Q: The target is a DUF1330 domain-containing protein from Bacteria, and the binder is a 92-residue minibinder.

Target sequence: MSAPTARCHLEPTREAGRRFIQRGLVGEVTMLNLLRFREVADYGATPELAPAHPISGAEAFERYIRHTLPLLRQTGGELLYLGSAQAWLIGPENERWDRVMLVRQSSVEAFLGFASHAGYLEGLGHRTAALEDSRLLPMTAHPFTAVEGARP

Starting binder sequence: MERMKKLLEEALEALEDYYESLGKENTIAAQFVLGSIDLLLEMLENGELEGFDEFVEKFVEAINEAVDEDVVEEDADDIIEEIIEVFRRRRR

Structure prediction before any mutation:
Amino acid sequence: MSAPTARCHLEPTREAGRRFIQRGLVGEVTMLNLLRFREVADYGATPELAPAHPISGAEAFERYIRHTLPLLRQTGGELLYLGSAQAWLIGPENERWDRVMLVRQSSVEAFLGFASHAGYLEGLGHRTAALEDSRLLPMTAHPFTAVEGARP
Amino acid sequence: MERMKKLLEEALEALEDYYESLGKENTIAAQFVLGSIDLLLEMLENGELEGFDEFVEKFVEAINEAVDEDVVEEDADDIIEEIIEVFRRRRR
């Protein structure tokens, strides 16, 4: 593999990890996941996880979710939203995402416990096999008066 | 200062080698563990770890022991949490 990689982002960098920790976030953190699937899952890096027959990237990601969702709940996390997407309504015309998730973690420490859990790591190969590209954006709640009382 | 920096750099190398030997250098857990040690090195360079010599020595010993016993992944959240706690105390 000698071609320069332009823009695939499947894992954090050390610098991104350092900067995230340096933010010193307190309290709940919600992780926005933007995901684009390979047409066919590529288990080249984790052949021990490969199914007997080729499966789609979306199907491999479903295996990843089934594997990790119980662990997420055990570490105090919650899947708040899971949705399908395509092109932006407002955004770059050549950019699209296939799946969007919002995952709430009770704290930075809970997120790190989840991400370092042996059970999570055992299933991580399914995520790698599934994704052509991804974004992971940590977010914290922003107070807004209309949100506090705006239920019909 | 020089001694603490050398200890942290050696621990960082040991962890890098550990993760590379497993093919896991690019996982979230690995990058956060490595990034947290980079944060400690930055704090040391900035003079923010004065008086923390014993912490650094014990921290490096724990890392080397975790590598030797092949429990880095099990200990990763504790490793990072200790660094986060040091950083939070310095943000006053």

Every structure and every outcome discussed here is computed; the changes in binding are predictions, not measurements. The first round makes one substitution in the binder, D to F at position 38, on helix 2. How does it fare?

A: It ranks worse in the predictions, so the starting design remains the running best. The binder's D38 touches the target's R14 and forms a salt bridge with it. F38 still rests against R14 and reaches R18 as well, but it has no charge to offer either arginine. The likely cost is that lost charge pairing, which the extra contact doesn't seem to repay.

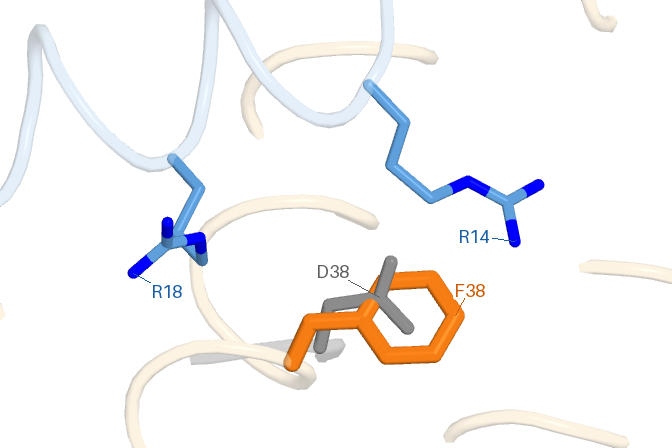
Binder substitution D to F at position 38, with target residues R14 and R18; the old side chain is gray, the new one orange and the target blue. These views use one predicted model apiece and draw its polar contacts as dashes; some don't hold up in repeat predictions, and the text doesn't count them.

Q: The next substitution is N to G at position 26, in the loop before helix 2. What does removing that side chain do?

A: The modelled interface improves, and G26 is carried forward. N26 sits against the target's E11, while G26 makes only faint contact with E11 and P12. Elsewhere, the binder's R91 gains a hydrogen bond to the backbone of the target's G24, but E16 no longer packs against R14, and I80 loses its contact with I21. With gains and losses mixed like this, the contacts don't clearly explain the result. At most, they suggest that asparagine's contact with E11 is worth little.

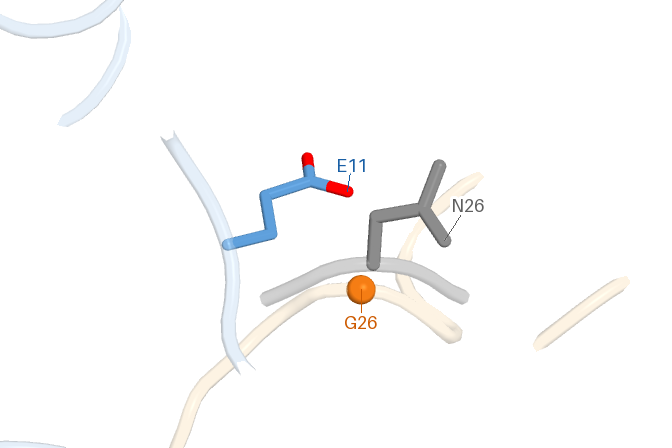
Binder substitution N to G at position 26, with target residue E11.

Q: Now two substitutions arrive together: G to D at position 26, and I to T at position 28, near the start of helix 2. What is the outcome?

A: Predicted affinity is far lower, and the running best keeps G26 and I28. I28 lies against the target's P12, F111 and A115. T28 keeps P12 and A115 but loses F111, though it gains hydrogen bonds to E11 through both its backbone and its side chain. D26 has only a slight contact with E11. A polar residue on a greasy patch and an acid close to another acid are both plausible costs, but the round can't say how much each one contributes.

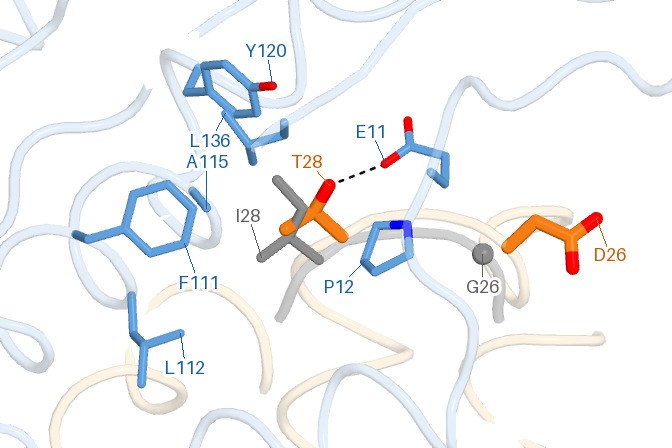
Binder substitutions I to T at position 28 and G to D at position 26, with target residues E11, P12, F111, L112, A115, Y120 and L136.

Q: Position 32 is in the middle of helix 2 and holds a large aromatic residue. What happens when F becomes V there?

A: This ranks better, and V32 joins the running best. F32 touches the target's F20, I21 and L112, and the much smaller V32 touches the same three. Nearby, the binder's S36 now meets I21 and I84 meets V108, while R91 loses its hydrogen bond to the backbone of G24. A reasonable inference is that this greasy pocket needs an aliphatic side chain but not the bulk of a phenyl ring.

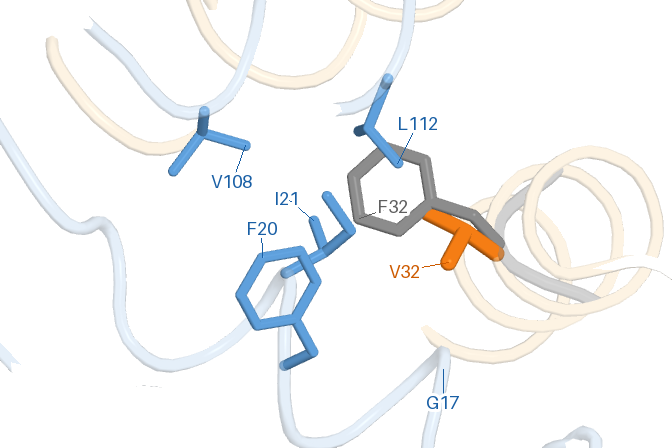
Binder substitution F to V at position 32, with target residues G17, F20, I21, V108 and L112.

Q: One turn further along helix 2, the substitution is S to A at position 36. Does losing the hydroxyl matter?

A: It is predicted to be harmless, with no real gain either, so the running best keeps S36. Both side chains are small, and both touch the target's I21. The hydroxyl has no recorded partner on the target, which fits the lack of change. The binder's I84 does lose its own contact with I21, without visible consequence for the ranking.

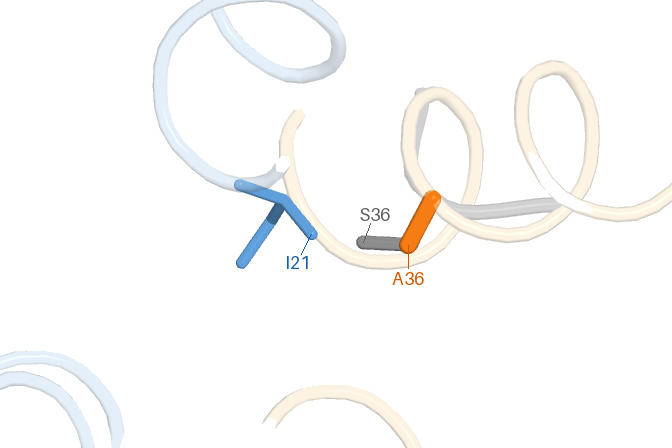
Binder substitution S to A at position 36, with target residue I21.

Q: The next round moves to helix 4 with two substitutions, I to L at position 84 and F to M at position 87. How does the pair do?

A: The pair is predicted to improve binding, and both L84 and M87 are carried forward. I84 touches the target's I21, V108 and E109; L84 keeps the last two and gives up I21. F87 touches I21, and M87 keeps that contact while adding Q22. The binder's I80 also regains I21, though R88 loses its salt bridge with E109. Flexible aliphatic side chains may settle better on this surface, but the two changes came together, so neither can claim the gain.

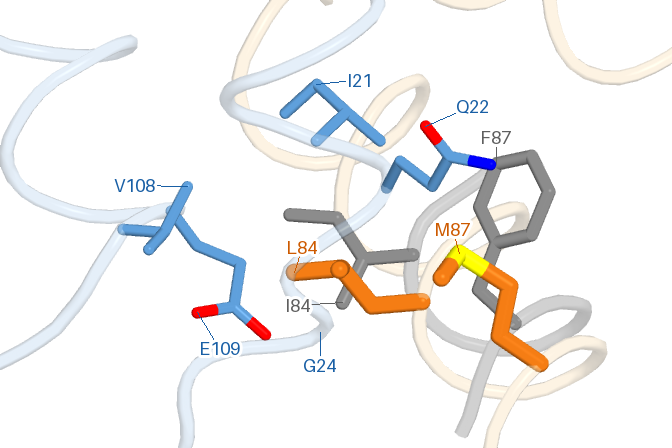
Binder substitutions I to L at position 84 and F to M at position 87, with target residues I21, Q22, G24, V108 and E109.

Q: Two substitutions again, this time on different helices: V to L at position 32 and D to R at position 77. Is the running best surpassed?

A: No, the pair ranks about level with it, so V32 and D77 stay. L32 keeps V32's contacts with F20, I21 and L112 and adds F111. D77 touches the target's E109 and G113; R77 keeps E109 and exchanges G113 for A110. An arginine near E109 should suit the charge there, yet no net benefit appears. Contacts lost elsewhere, such as M87 with I21, may offset the gains.

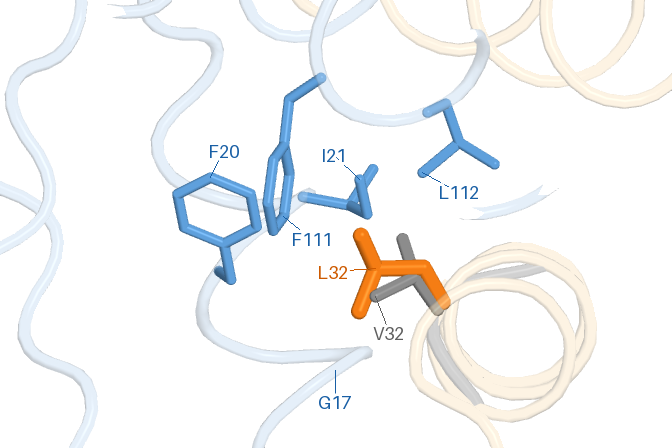
Binder substitution V to L at position 32, with target residues G17, F20, I21, F111 and L112.

Q: What if E becomes W at position 16, on helix 1, while L becomes Q at position 39, on helix 2?

A: The modelled interface deteriorates badly, and neither substitution is kept. E16 holds a salt bridge with the target's R14, whereas W16 only grazes that residue. L39 touches R18, I21 and Q22; Q39 gains a hydrogen bond to R18 but loses I21. The whole binder also shifts in its pose. Losing a charge pair and a greasy contact together is a plausible cause, though the share of each is unknown.

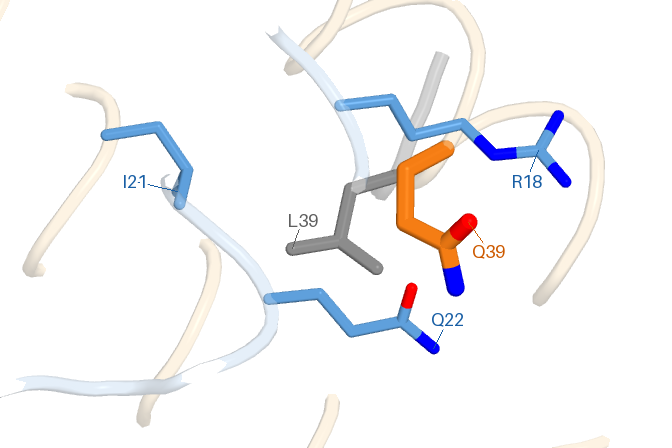
Binder substitution L to Q at position 39, with target residues R18, I21 and Q22.

Q: Next, two small residues are enlarged: G to L at position 35 on helix 2, and A to L at position 76 on helix 4. Is there space for them?

A: Apparently not: the double variant ranks far worse, and G35 and A76 remain. G35 lies lightly against the target's R14, G17 and R18, and A76 lightly against L112 and S116. With both leucines in place, the model no longer settles on a trustworthy arrangement, so their contacts can't be read. Added bulk where the two proteins already run close is the likely problem, at one site or both.

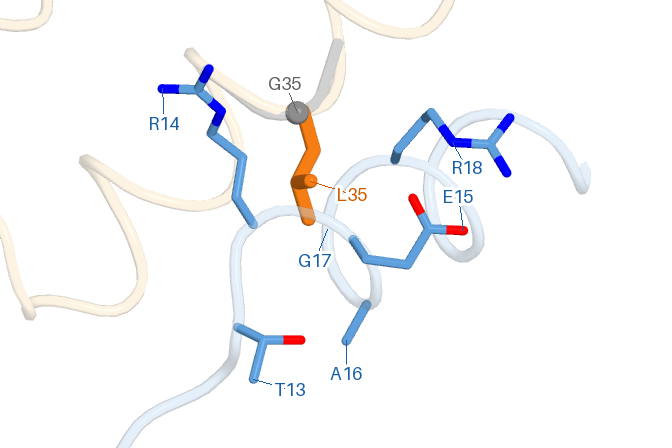
Binder substitution G to L at position 35, laid onto the earlier design's pose, with target residues T13, R14, E15, A16, G17 and R18.

Q: Position 36 comes up again, now with S to D. How does an acid compare there?

A: It is predicted to be strongly harmful, and S36 stays. D36 still touches the target's I21, just as serine does, so the contact itself isn't what changes. The likely difference is charge: an acid pressed against a greasy isoleucine gains nothing from it. Some supporting contacts also vanish, including the hydrogen bond from the backbone of the binder's E73 to S116.

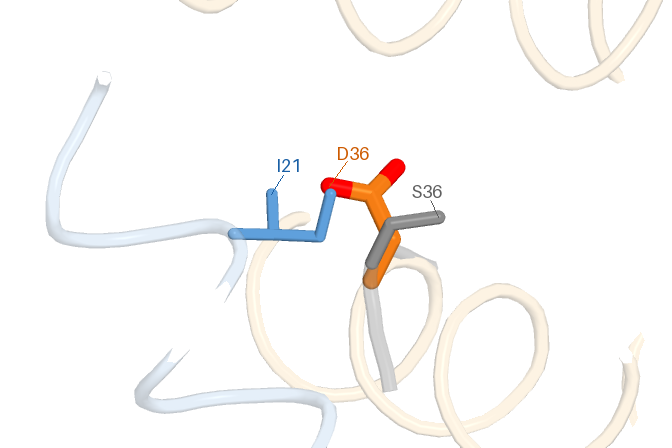
Binder substitution S to D at position 36, with target residue I21.

Q: Position 84 on helix 4 is also revisited, with L to Y. Does the larger, partly polar ring help?

A: It makes no clear difference, so L84 is retained. L84 touches the target's V108 and E109. Y84 keeps V108, loses E109, and adds I21, G24 and a hydrogen bond to the backbone of L25. Against that, the binder's I80 loses L112 and E81 loses its contact with E109. The new contacts seem to be balanced by the lost ones.

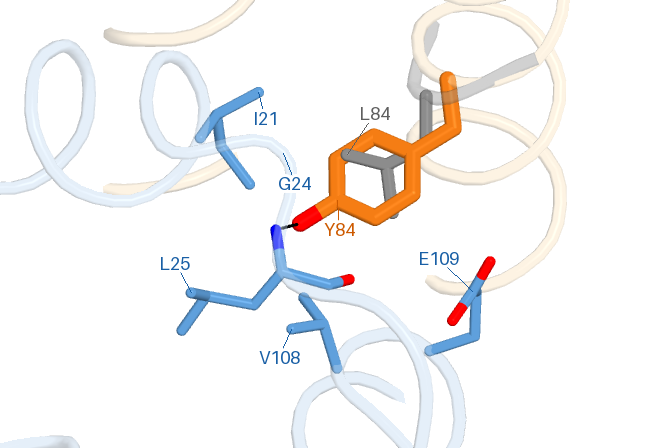
Binder substitution L to Y at position 84, with target residues I21, G24, L25, V108 and E109.

Q: Helix 4 now takes two substitutions, E to S at position 73 and I to E at position 80. What do the predictions say?

A: Together they are predicted to impair binding, and the running best is unchanged. S73 keeps the backbone hydrogen bond to the target's S116 that E73 makes. I80 touches I21 and L112, while E80 touches only L112. A charged side chain facing a leucine is a likely cost, but since the two changes came as a pair, position 73 can't be cleared.

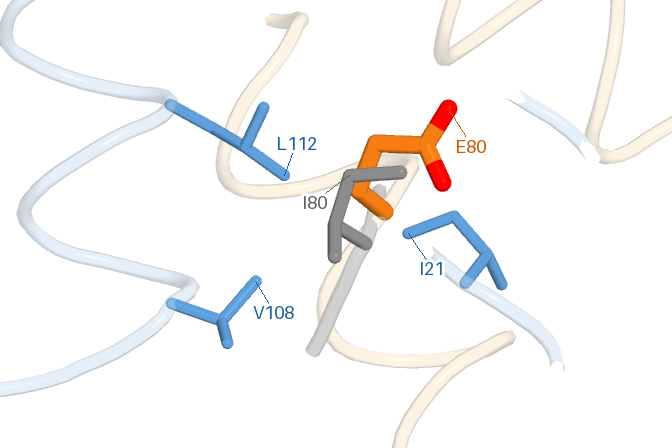
Binder substitution I to E at position 80, with target residues I21, V108 and L112.

Q: Back on helix 2, the substitution is L to Y at position 34. Does an aromatic ring suit this spot beside an arginine?

A: It ranks worse, so L34 stays. Both L34 and Y34 touch the target's R14, and the binder's R88 even regains its salt bridge with E109. D77 loses its contact with E109, but nothing in the contacts accounts for the decline convincingly.

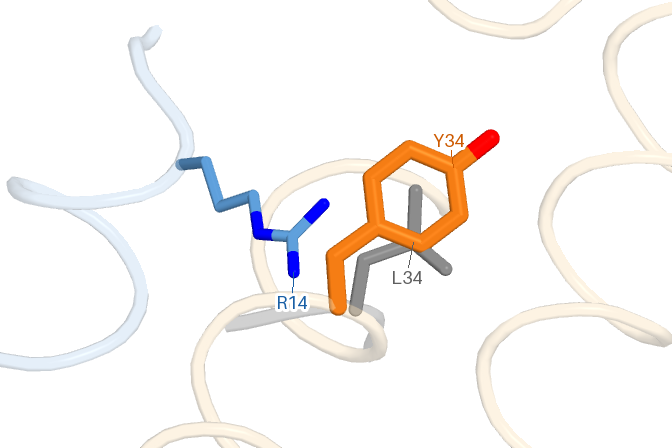
Binder substitution L to Y at position 34, with target residue R14.

Q: Two more on helix 4: I to L at position 80 and M to Y at position 87. How does this combination rank?

A: Far worse, and both original residues remain. L80 keeps the target's L112 but loses I21. Y87 also loses I21, holds on to Q22, and adds G24 plus a hydrogen bond to the backbone of Q22. R88 regains its salt bridge with E109 too. The result is poor despite several new polar contacts, which perhaps don't make up for the greasy contacts lost. The round doesn't separate the two substitutions.

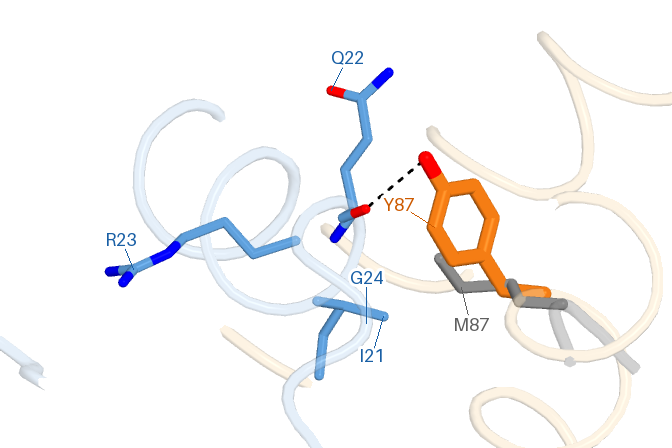
Binder substitution M to Y at position 87, with target residues I21, Q22, R23 and G24.

Q: Position 80 is then changed alone, from I to Y. Is a bulky aromatic tolerated?

A: Predicted affinity is lower, so I80 is kept. Y80 still touches the target's L112 but not I21, although the binder's L84 now reaches I21 instead. Since this is a lone substitution, the decline belongs to it, and the larger, more polar ring probably fits this greasy site less well.

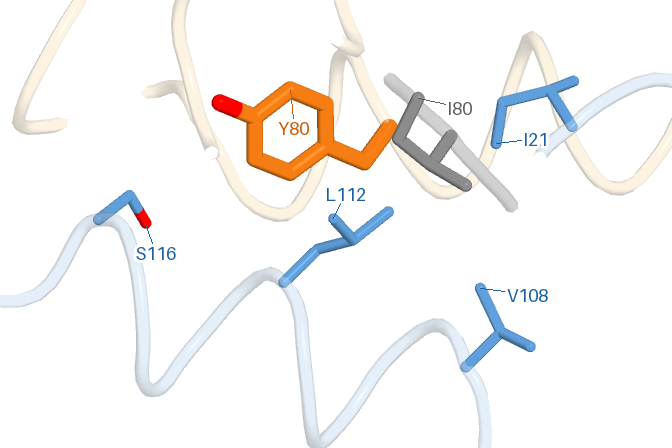
Binder substitution I to Y at position 80, with target residues I21, V108, L112 and S116.

Q: What about V to F at position 32, which restores the starting residue, combined with I to L at position 80?

A: The modelled interface deteriorates greatly, and V32 and I80 stay. F32 has more contacts than V32, adding G17 and F111 to F20, I21 and L112. L80 keeps L112 and loses I21. More contact clearly isn't enough here; the ring's bulk may be a cost, as the earlier F to V change at this position suggests, but L80 may share the blame.

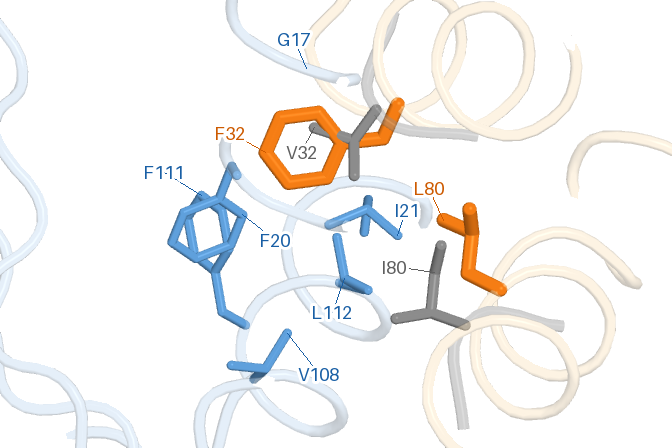
Binder substitutions V to F at position 32 and I to L at position 80, with target residues G17, F20, I21, V108, F111 and L112.

Q: Now V to L at position 33 on helix 2 is paired with I to V at position 80 on helix 4. Where does that leave the design?

A: It ranks better, and L33 and V80 are both carried forward. Neither V33 nor L33 has a lasting contact with the target. V80 keeps L112 and loses I21, but the binder's I83 now touches I21, and E73 gains S116 and L121. A slimmer aliphatic residue at position 80 may let its neighbors sit closer, though the gain belongs to the pair.

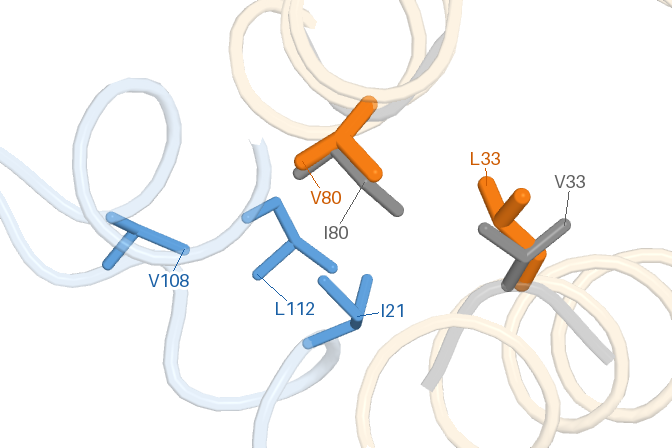
Binder substitutions I to V at position 80 and V to L at position 33, with target residues I21, V108 and L112.

Q: Which design is the overall best, and how does it compare with the start?

A: It is this latest one, carrying G26, V32, L33, V80, L84 and M87. It ranks far better than the starting design, and its modelled interface is a confident one. Whether it really binds is unknown.

Final binder sequence: MERMKKLLEEALEALEDYYESLGKEGTIAAQVLLGSIDLLLEMLENGELEGFDEFVEKFVEAINEAVDEDVVEEDADDIVEEILEVMRRRRR

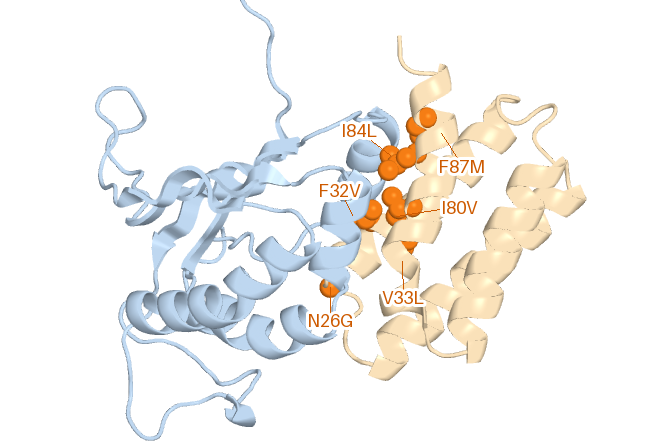
The whole final complex, with the target in pale blue, the binder in pale orange, and the side chains that differ from the start as orange spheres.

Q: What, then, does this target want from a binder?

A: The predictions favor a greasy center with charges placed around it. On helix 2, I28 faces the target's P12, F111 and A115, V32 faces F20, I21 and L112, and L39 faces R18, I21 and Q22. On helix 4, V80, I83, L84 and M87 cover I21, L112, V108 and Q22. Aliphatic side chains suit these sites. At position 32, valine ranks above phenylalanine, and leucine looks equivalent, though it was tried alongside another change. At position 80, tyrosine alone ranks worse, and glutamate and leucine appear only in pairs that do worse. Position 84 accepts leucine or tyrosine.

Around that center, acids suit the target's arginines: E16 and D38 pair with R14, and E42 with R18. Only D38 is tested alone, and replacing it with phenylalanine is predicted to hurt. R88 pairs with E109 and bonds to the backbone of L25, but it is never varied.

Small residues matter as well. Position 36 tolerates serine or alanine but not aspartate, and glycine ranks above asparagine at position 26. Enlarging G35 and A76 together is strongly disfavored. What to avoid, then, is charge against the greasy surface, bulk where the chains run close, and the assumption that more contacts mean better predicted binding.